# Interface mutations in a minibinder against anthranilate 1,2-dioxygenase small subunit

The target is the anthranilate 1,2-dioxygenase small subunit from Alphaproteobacteria.

Target sequence: MSRETKPSLDVGLKDVTGALQRATSPAVRDARYAVEAFNAIYCAVLDDGDLEDWPEFFTEDGFYNIVSRENYDHGLPVGLVYCEGKNMMKDRAMAIAKTSMFGPRYLRHFMTNTRILGIDDTGTIRSETNFILIEVLAELPEGRLHMAGRMQDIFETQGNGSLLLKSRIAIYDTLLVHNALVLPV

Starting binder: GSFNGDLIVDLDEGEPPPLTIEELKEIQELALKVMRVSSSGIEEDDDIPIFTFSIKRKGKVVLQPEIIIPTNKPKQRKAFEDFVEKVEKIVNR

Structure prediction before any mutation:
Amino acid sequence: MSRETKPSLDVGLKDVTGALQRATSPAVRDARYAVEAFNAIYCAVLDDGDLEDWPEFFTEDGFYNIVSRENYDHGLPVGLVYCEGKNMMKDRAMAIAKTSMFGPRYLRHFMTNTRILGIDDTGTIRSETNFILIEVLAELPEGRLHMAGRMQDIFETQGNGSLLLKSRIAIYDTLLVHNALVLPV
Amino acid sequence: GSFNGDLIVDLDEGEPPPLTIEELKEIQELALKVMRVSSSGIEEDDDIPIFTFSIKRKGKVVLQPEIIIPTNKPKQRKAFEDFVEKVEKIVNR
Repeated sequence: MSRETKPSLDVGLKDVTGALQRATSPAVRDARYAVEAFNAIYCAVLDDGDLEDWPEFFTEDGFYNIVSRENYDHGLPVGLVYCEGKNMMKDRAMAIAKTSMFGPRYLRHFMTNTRILGIDDTGTIRSETNFILIEVLAELPEGRLHMAGRMQDIFETQGNGSLLLKSRIAIYDTLLVHNALVLPV
Repeated sequence: GSFNGDLIVDLDEGEPPPLTIEELKEIQELALKVMRVSSSGIEEDDDIPIFTFSIKRKGKVVLQPEIIIPTNKPKQRKAFEDFVEKVEKIVNR
């Protein structure tokens, strides 16, 4: 197994024509629809719902990481938020709910430009989606771009046909993060 | 109650020397080790201190884990104290 190679899935950047053709297959179209529907519900829960529901988007052994592009490129796994398994996600959701260290704020997540990178015969879907997070602090009411980057996702299809995240790695391009406590993206 | 403690290392200024990639990898492994201890579950009644530390390089934060440790539990408190001691030795070499 090569240590220097990216995941075996080729996102098609070297062969644009082939990538466009693969994007039109019925299987890719159906997977993109399901992933986009999942992401819309995910964003609504993080923006307007209860954070205690956030871990329920993941499998029991799910993985979640918010990491800078620089750390990701250097193989440094620990970023702002690192969760191995649903229990670490529950711990984080509870800790955020109990803290009063940060003032009230509104969030708005946008996930778009979803690309399906692969679908295997067990129903596992790999995708990459761009994201933007806008944050409005009560003391700074204009709202600000808080974070922007891409999500590298692995979804598992459940017995009832719904998706759960086996892995979400949020790789952010924004270079300056001022606050220590980061809400999930 | 929450308490946020920061350990800030500025790789671009003063002493000690800037961290190497290998030292950063060592600190990352230490962070993973302590986070895995703290994942033993947090109960509703626990005090949940949130500890952070920041390592900056050229004004950019390169490592800022949020470590959640219920310090009312001796095992978790010990693991966090060991983590801080080891990181300080690496940073202050």

All structures and outcomes here are computed predictions, untested by experiment.

## Helix 1 and strand 3

The first candidate changes the binder's S to H at position 38 (helix 1), V to K at position 62 (strand 3) and P to I at position 70 (a loop). It ranks better than the start and becomes the running best. I70 rests against target R92, whereas the proline had no steady partner; H38 and K62 make little contact. The binder also shifts, so no single mutation can be credited.

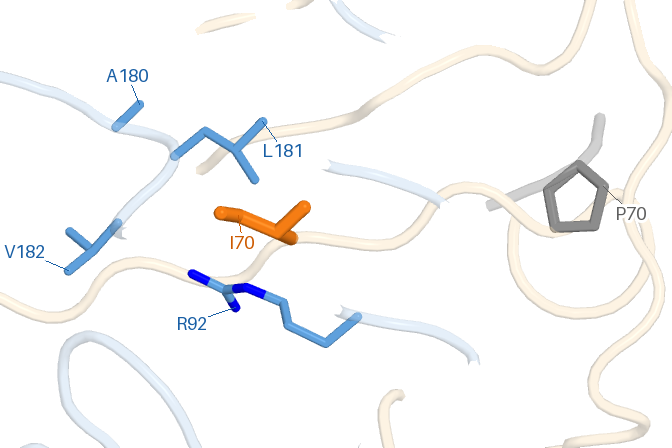
P to I at position 70 near target R92 and L181, with the old side chain in gray (overlaid on the new pose), the new in orange and target residues in blue. Each close-up shows one of several predicted models, with close polar atoms joined by dashes; some don't hold up in repeat predictions, and the text doesn't count them.

With Q to S at position 28 (helix 1) and P to T at position 65 (strand 3), predicted binding is improved, and both are kept. Q28 lay against target L76 and V78, hydrogen bonding to the V78 backbone; the smaller serine meets P77 instead. T65 gains a hydrogen bond to the backbone of target G79. The binder shifts again, perhaps settling more closely around this target loop.

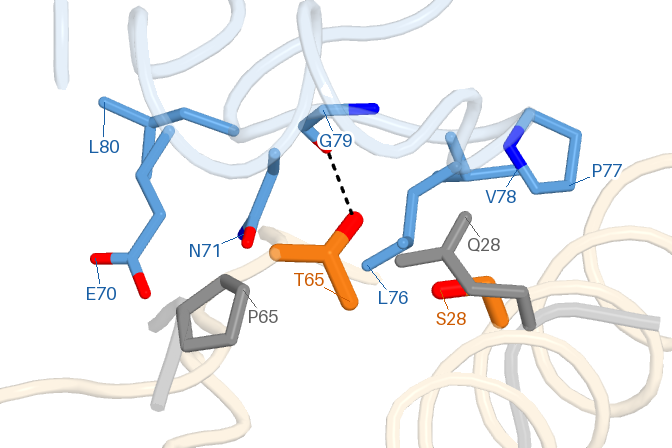
Q to S at position 28 and P to T at position 65, beside target L76 through L80.

Changing K to R at position 62 leaves predicted binding unchanged, so lysine stays. The backbone hydrogen bond to target N71 survives, while the salt bridge that K62 now makes with target E70 is lost, suggesting that it contributes little.

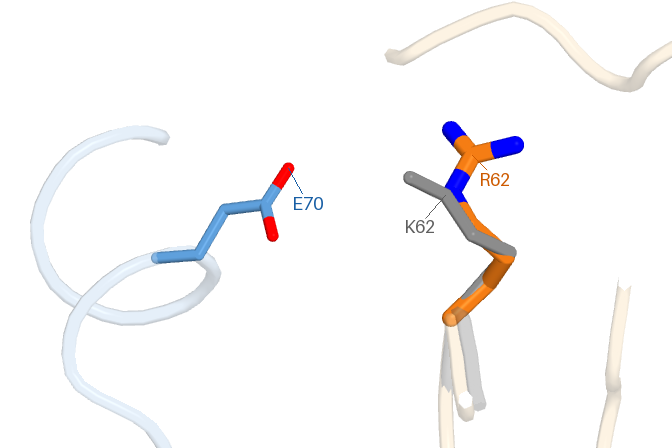
K to R at position 62, with target E70.

In helix 1, S to A at position 28 with E to Y at position 29 ranks about the same and is not adopted. Both positions touch target P77 before and after, so the serine hydroxyl appears dispensable.

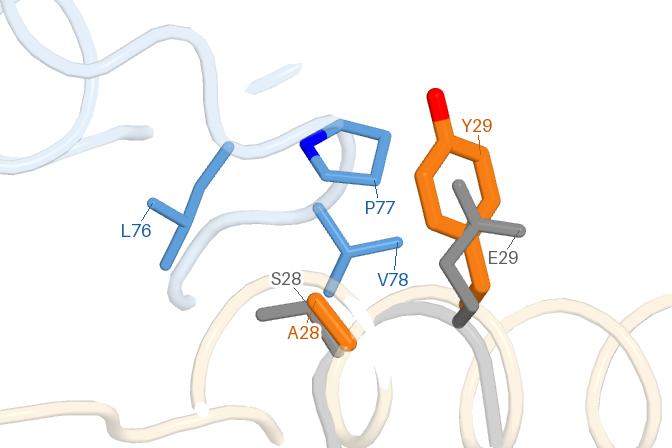
S to A at position 28 and E to Y at position 29, near target L76, P77 and V78.

R to Y at position 57 (strand 2) with E to Q at position 66 (strand 3) is favored by the calculation and carried forward. Position 57 has no steady target contact in either form. Q66 replaces a salt bridge to target R92 with a hydrogen bond, and bonds to the backbone of target A180 as well as V182. Unlike glutamate, its amide can donate to backbone carbonyls, a plausible source of the gain. Binder T52 also acquires a bond to the A180 backbone.

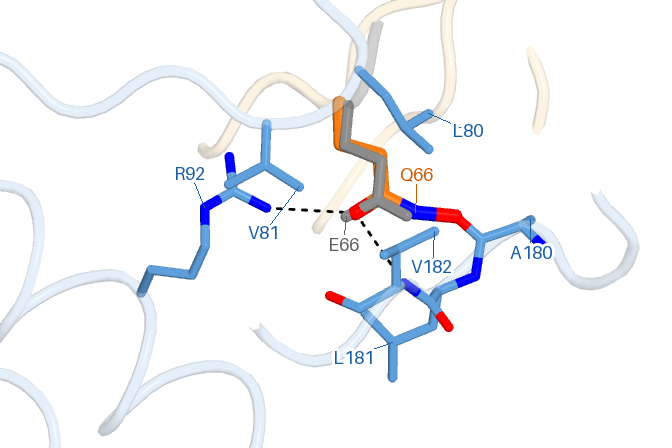
E to Q at position 66, among target L80, R92 and A180 through V182.

The next candidate combines E to K at position 29 and L to F at position 32 in helix 1 with E to R at position 43 in a loop. Predicted binding is far weaker, and all are discarded. F32 retains target V78 and Y82 but loses P77, and binder T65 loses V78. The rigid ring may fit poorly where leucine sat, though its effect is not isolated. K29 only grazes the target, and R43 adds a backbone hydrogen bond to target K98.

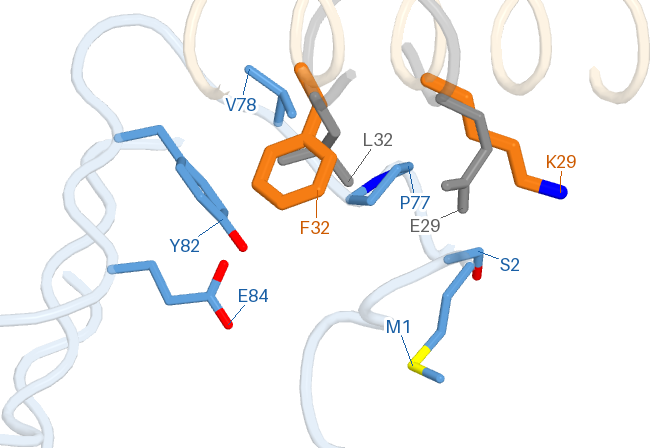
L to F at position 32 and E to K at position 29, near target P77, V78 and Y82.

L to G at position 24 with R to N at position 36, both in helix 1, ranks far worse and is dropped. The short, neutral asparagine gives up the salt bridge to target E84. Position 24 only brushes target L76 either way, but glycine may destabilize the helix; neighboring binder K25 loses contacts with target H74 and L76.

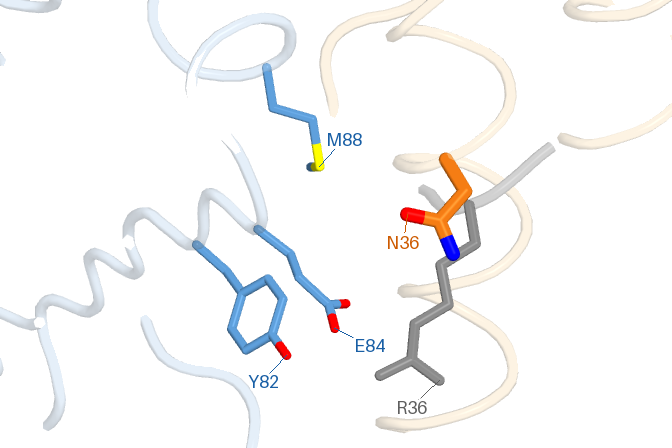
R to N at position 36, with target Y82, E84 and M88.

Combining M to I at position 35 (helix 1), T to P at position 65 and Q to Y at position 66 reduces predicted binding, and the running best stands. I35 adds target V78 and M88 to its Y82 contact, but P65 loses the bond to target G79. Y66 keeps its main-chain bonds while forfeiting the amide's bonds to target R92, A180 and V182. These strand losses probably outweigh the added packing.

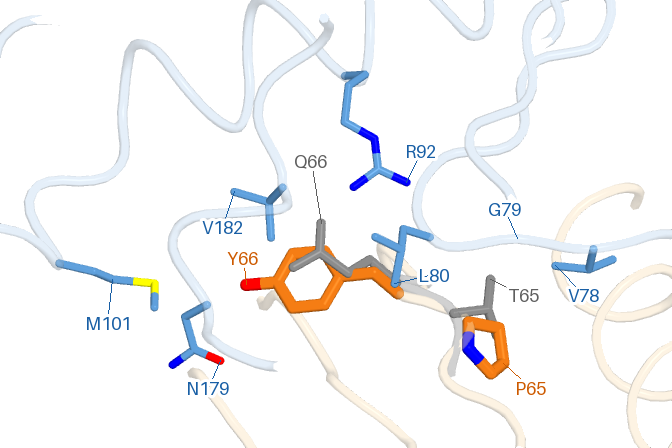
Q to Y at position 66 and T to P at position 65, near target G79, L80, R92 and V182.

R to K at position 36 with Q to L at position 66 is disfavored by the calculation and set aside. Lysine preserves the salt bridge to target E84, making position 66 the likelier cause. Leucine still nestles against target L181 and V182, but the hydrogen bonds to R92, A180 and V182 disappear.

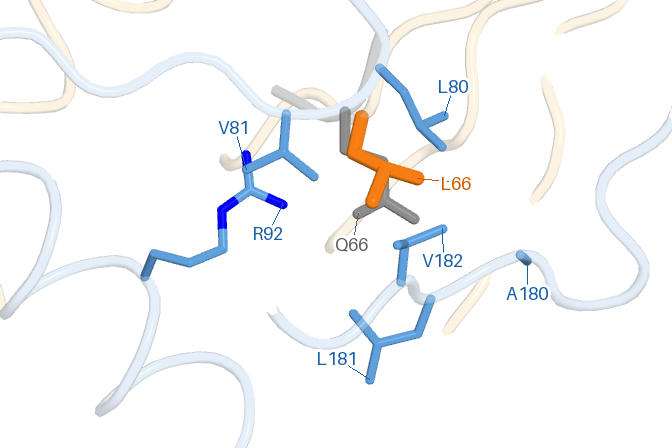
Q to L at position 66, among target L80, R92, L181 and V182.

## The N-terminal loop and strand 3

With S to Q at position 2, N to T at position 4 and K to E at position 60, predicted binding is unchanged, and none is retained. In the loop, Q2 gains packing and a backbone hydrogen bond with target K98, while T4 remains marginal. On the strand, E60 turns a salt bridge with target E70 into a like-charge pairing. These effects may cancel, or each may be small.

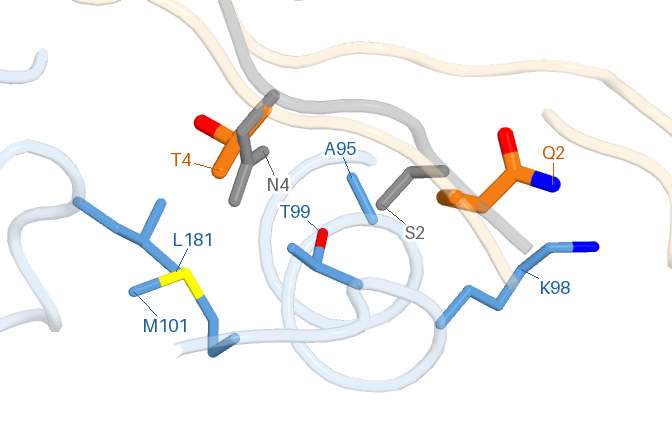
S to Q at position 2 and N to T at position 4, near target K98, T99 and M101.

## The nonpolar contacts of helix 1 and strand 2

On its own, L to I at position 32 makes predicted binding stronger and joins the running best. Both isomers contact target P77, V78 and Y82, so the advantage may lie in isoleucine's shape, branched nearer the backbone. Binder L24 now settles against target L76, while binder Q66 loses its side-chain bond to target R92.

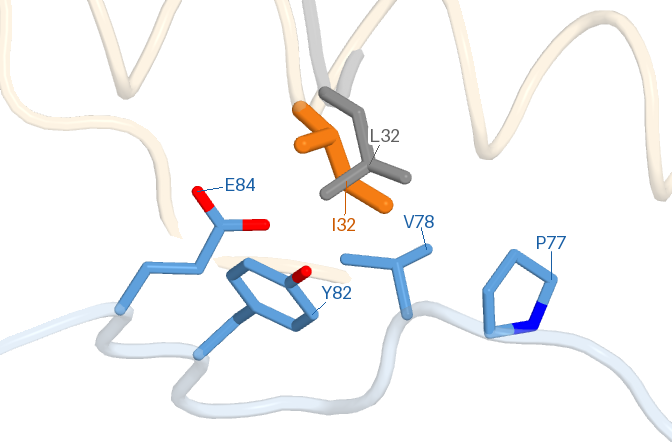
L to I at position 32, with target P77, V78 and Y82.

Changing L to N at position 24 ranks worse, so leucine remains. Asparagine still reaches target L76, but a polar amide is presumably a poorer partner for that nonpolar side chain. Binder K25 also loses its packing with target G75.

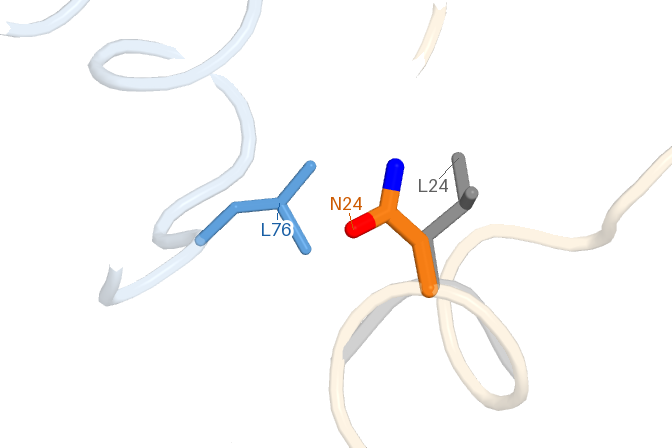
L to N at position 24, beside target L76.

For I to D at position 32 with I to Q at position 50 (strand 2), predicted binding is greatly reduced, and neither is kept. Aspartate holds target V78 but loses P77 and Y82, and placing a charge on this nonpolar patch is probably costly. Q50 trades packing against target A95 and L181 for hydrogen bonds to T99 and the A95 backbone. Either mutation could contribute to the drop.

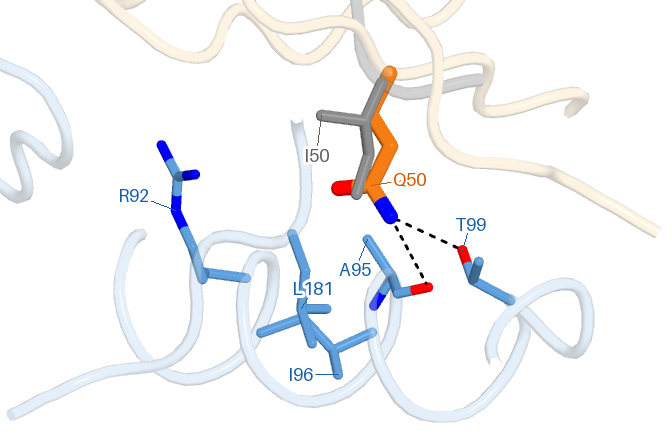
I to Q at position 50, near target A95, T99 and L181.

## The rim of the interface

L to Y at position 7 (strand 1), with H to F at position 38 and S to K at position 39 (helix 1), ranks level with the running best, which stays. Position 7 has no steady partner before or after. F38 meets target D91 more fully than histidine did, while K39 loses serine's contact with target M88, possibly an even trade.

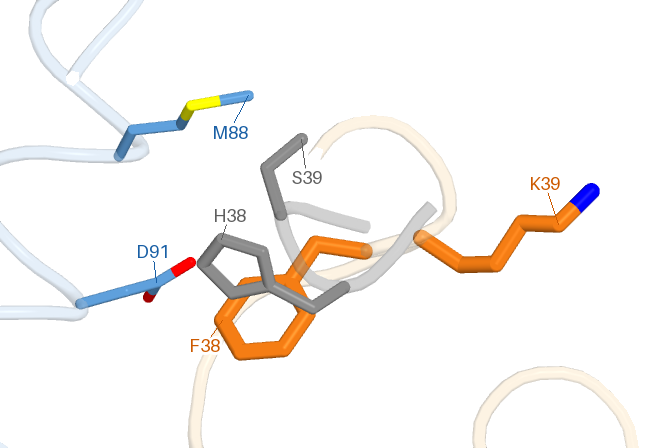
H to F at position 38 and S to K at position 39, with target M88 and D91.

Mutating E to K at both positions 26 and 29 in helix 1 leaves predicted binding unchanged, and the glutamates stay. E29 only skimmed target P77, and neither E26 nor the lysines engage the target steadily, which likely explains the tolerance for reversed charge.

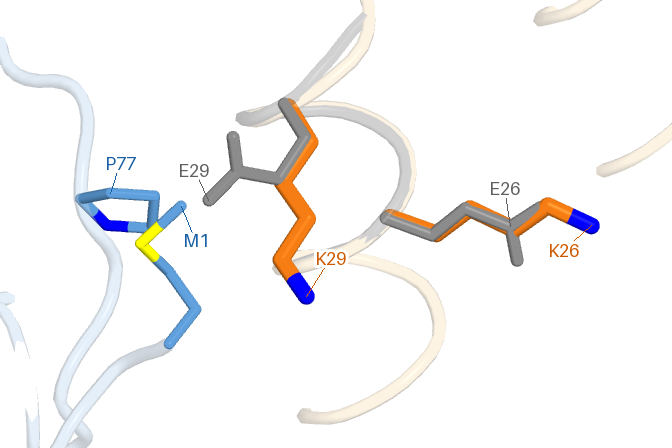
E to K at positions 26 and 29, with target M1 and P77.

N to F at position 4 with S to K at position 39 is neither favored nor disfavored by the calculation, and is not taken up. F4 reaches target M101, A180 and L181, where asparagine had no stable contact. Lost contacts may offset this: K39 leaves target M88, and binder I48 and I68 leave target A95.

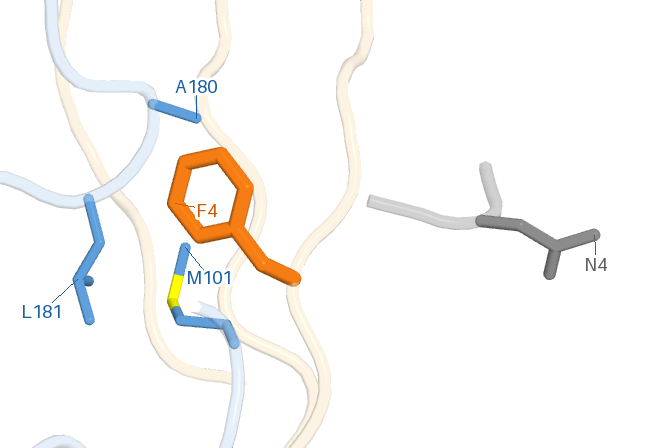
N to F at position 4, with the old binder overlaid on the new pose, near target M101, A180 and L181.

## The interface as a whole

The best design overall is the candidate that introduces I32, and it ranks far better than the start. It also carries S28, H38, Y57, K62, T65, Q66 and I70.

Final binder: GSFNGDLIVDLDEGEPPPLTIEELKEISELAIKVMRVHSSGIEEDDDIPIFTFSIKYKGKVKLQTQIIIITNKPKQRKAFEDFVEKVEKIVNR

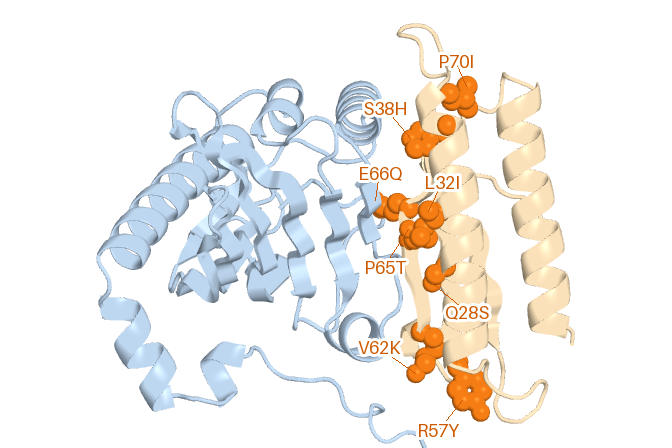
The final complex, with the target in pale blue, the binder in pale orange and side chains that differ from the start as orange spheres.

The predictions favor a binder helix that lays aliphatic side chains over target L76, P77, V78 and Y82. Leucine at position 24 and isoleucine at 32 have the clearest support, from single mutations. Combined mutations suggest a small residue at 28, a positive charge at 36 facing target E84, and a nonpolar residue at 50 against target A95 and L181. Along strand 3, the predictions favor hydrogen bonds to the target backbone, with threonine at 65 reaching G79 and glutamine at 66 reaching A180 and V182.

Binder positions 26, 29 and 60 tolerate reversed charge in the combinations tried, and added aromatics at the rim bring no net predicted gain. The calculation argues against asparagine at 24 and, less directly, against glycine at 24, a ring or charge at 32, a short neutral residue at 36, proline at 65, and leucine or tyrosine in place of the amide at 66.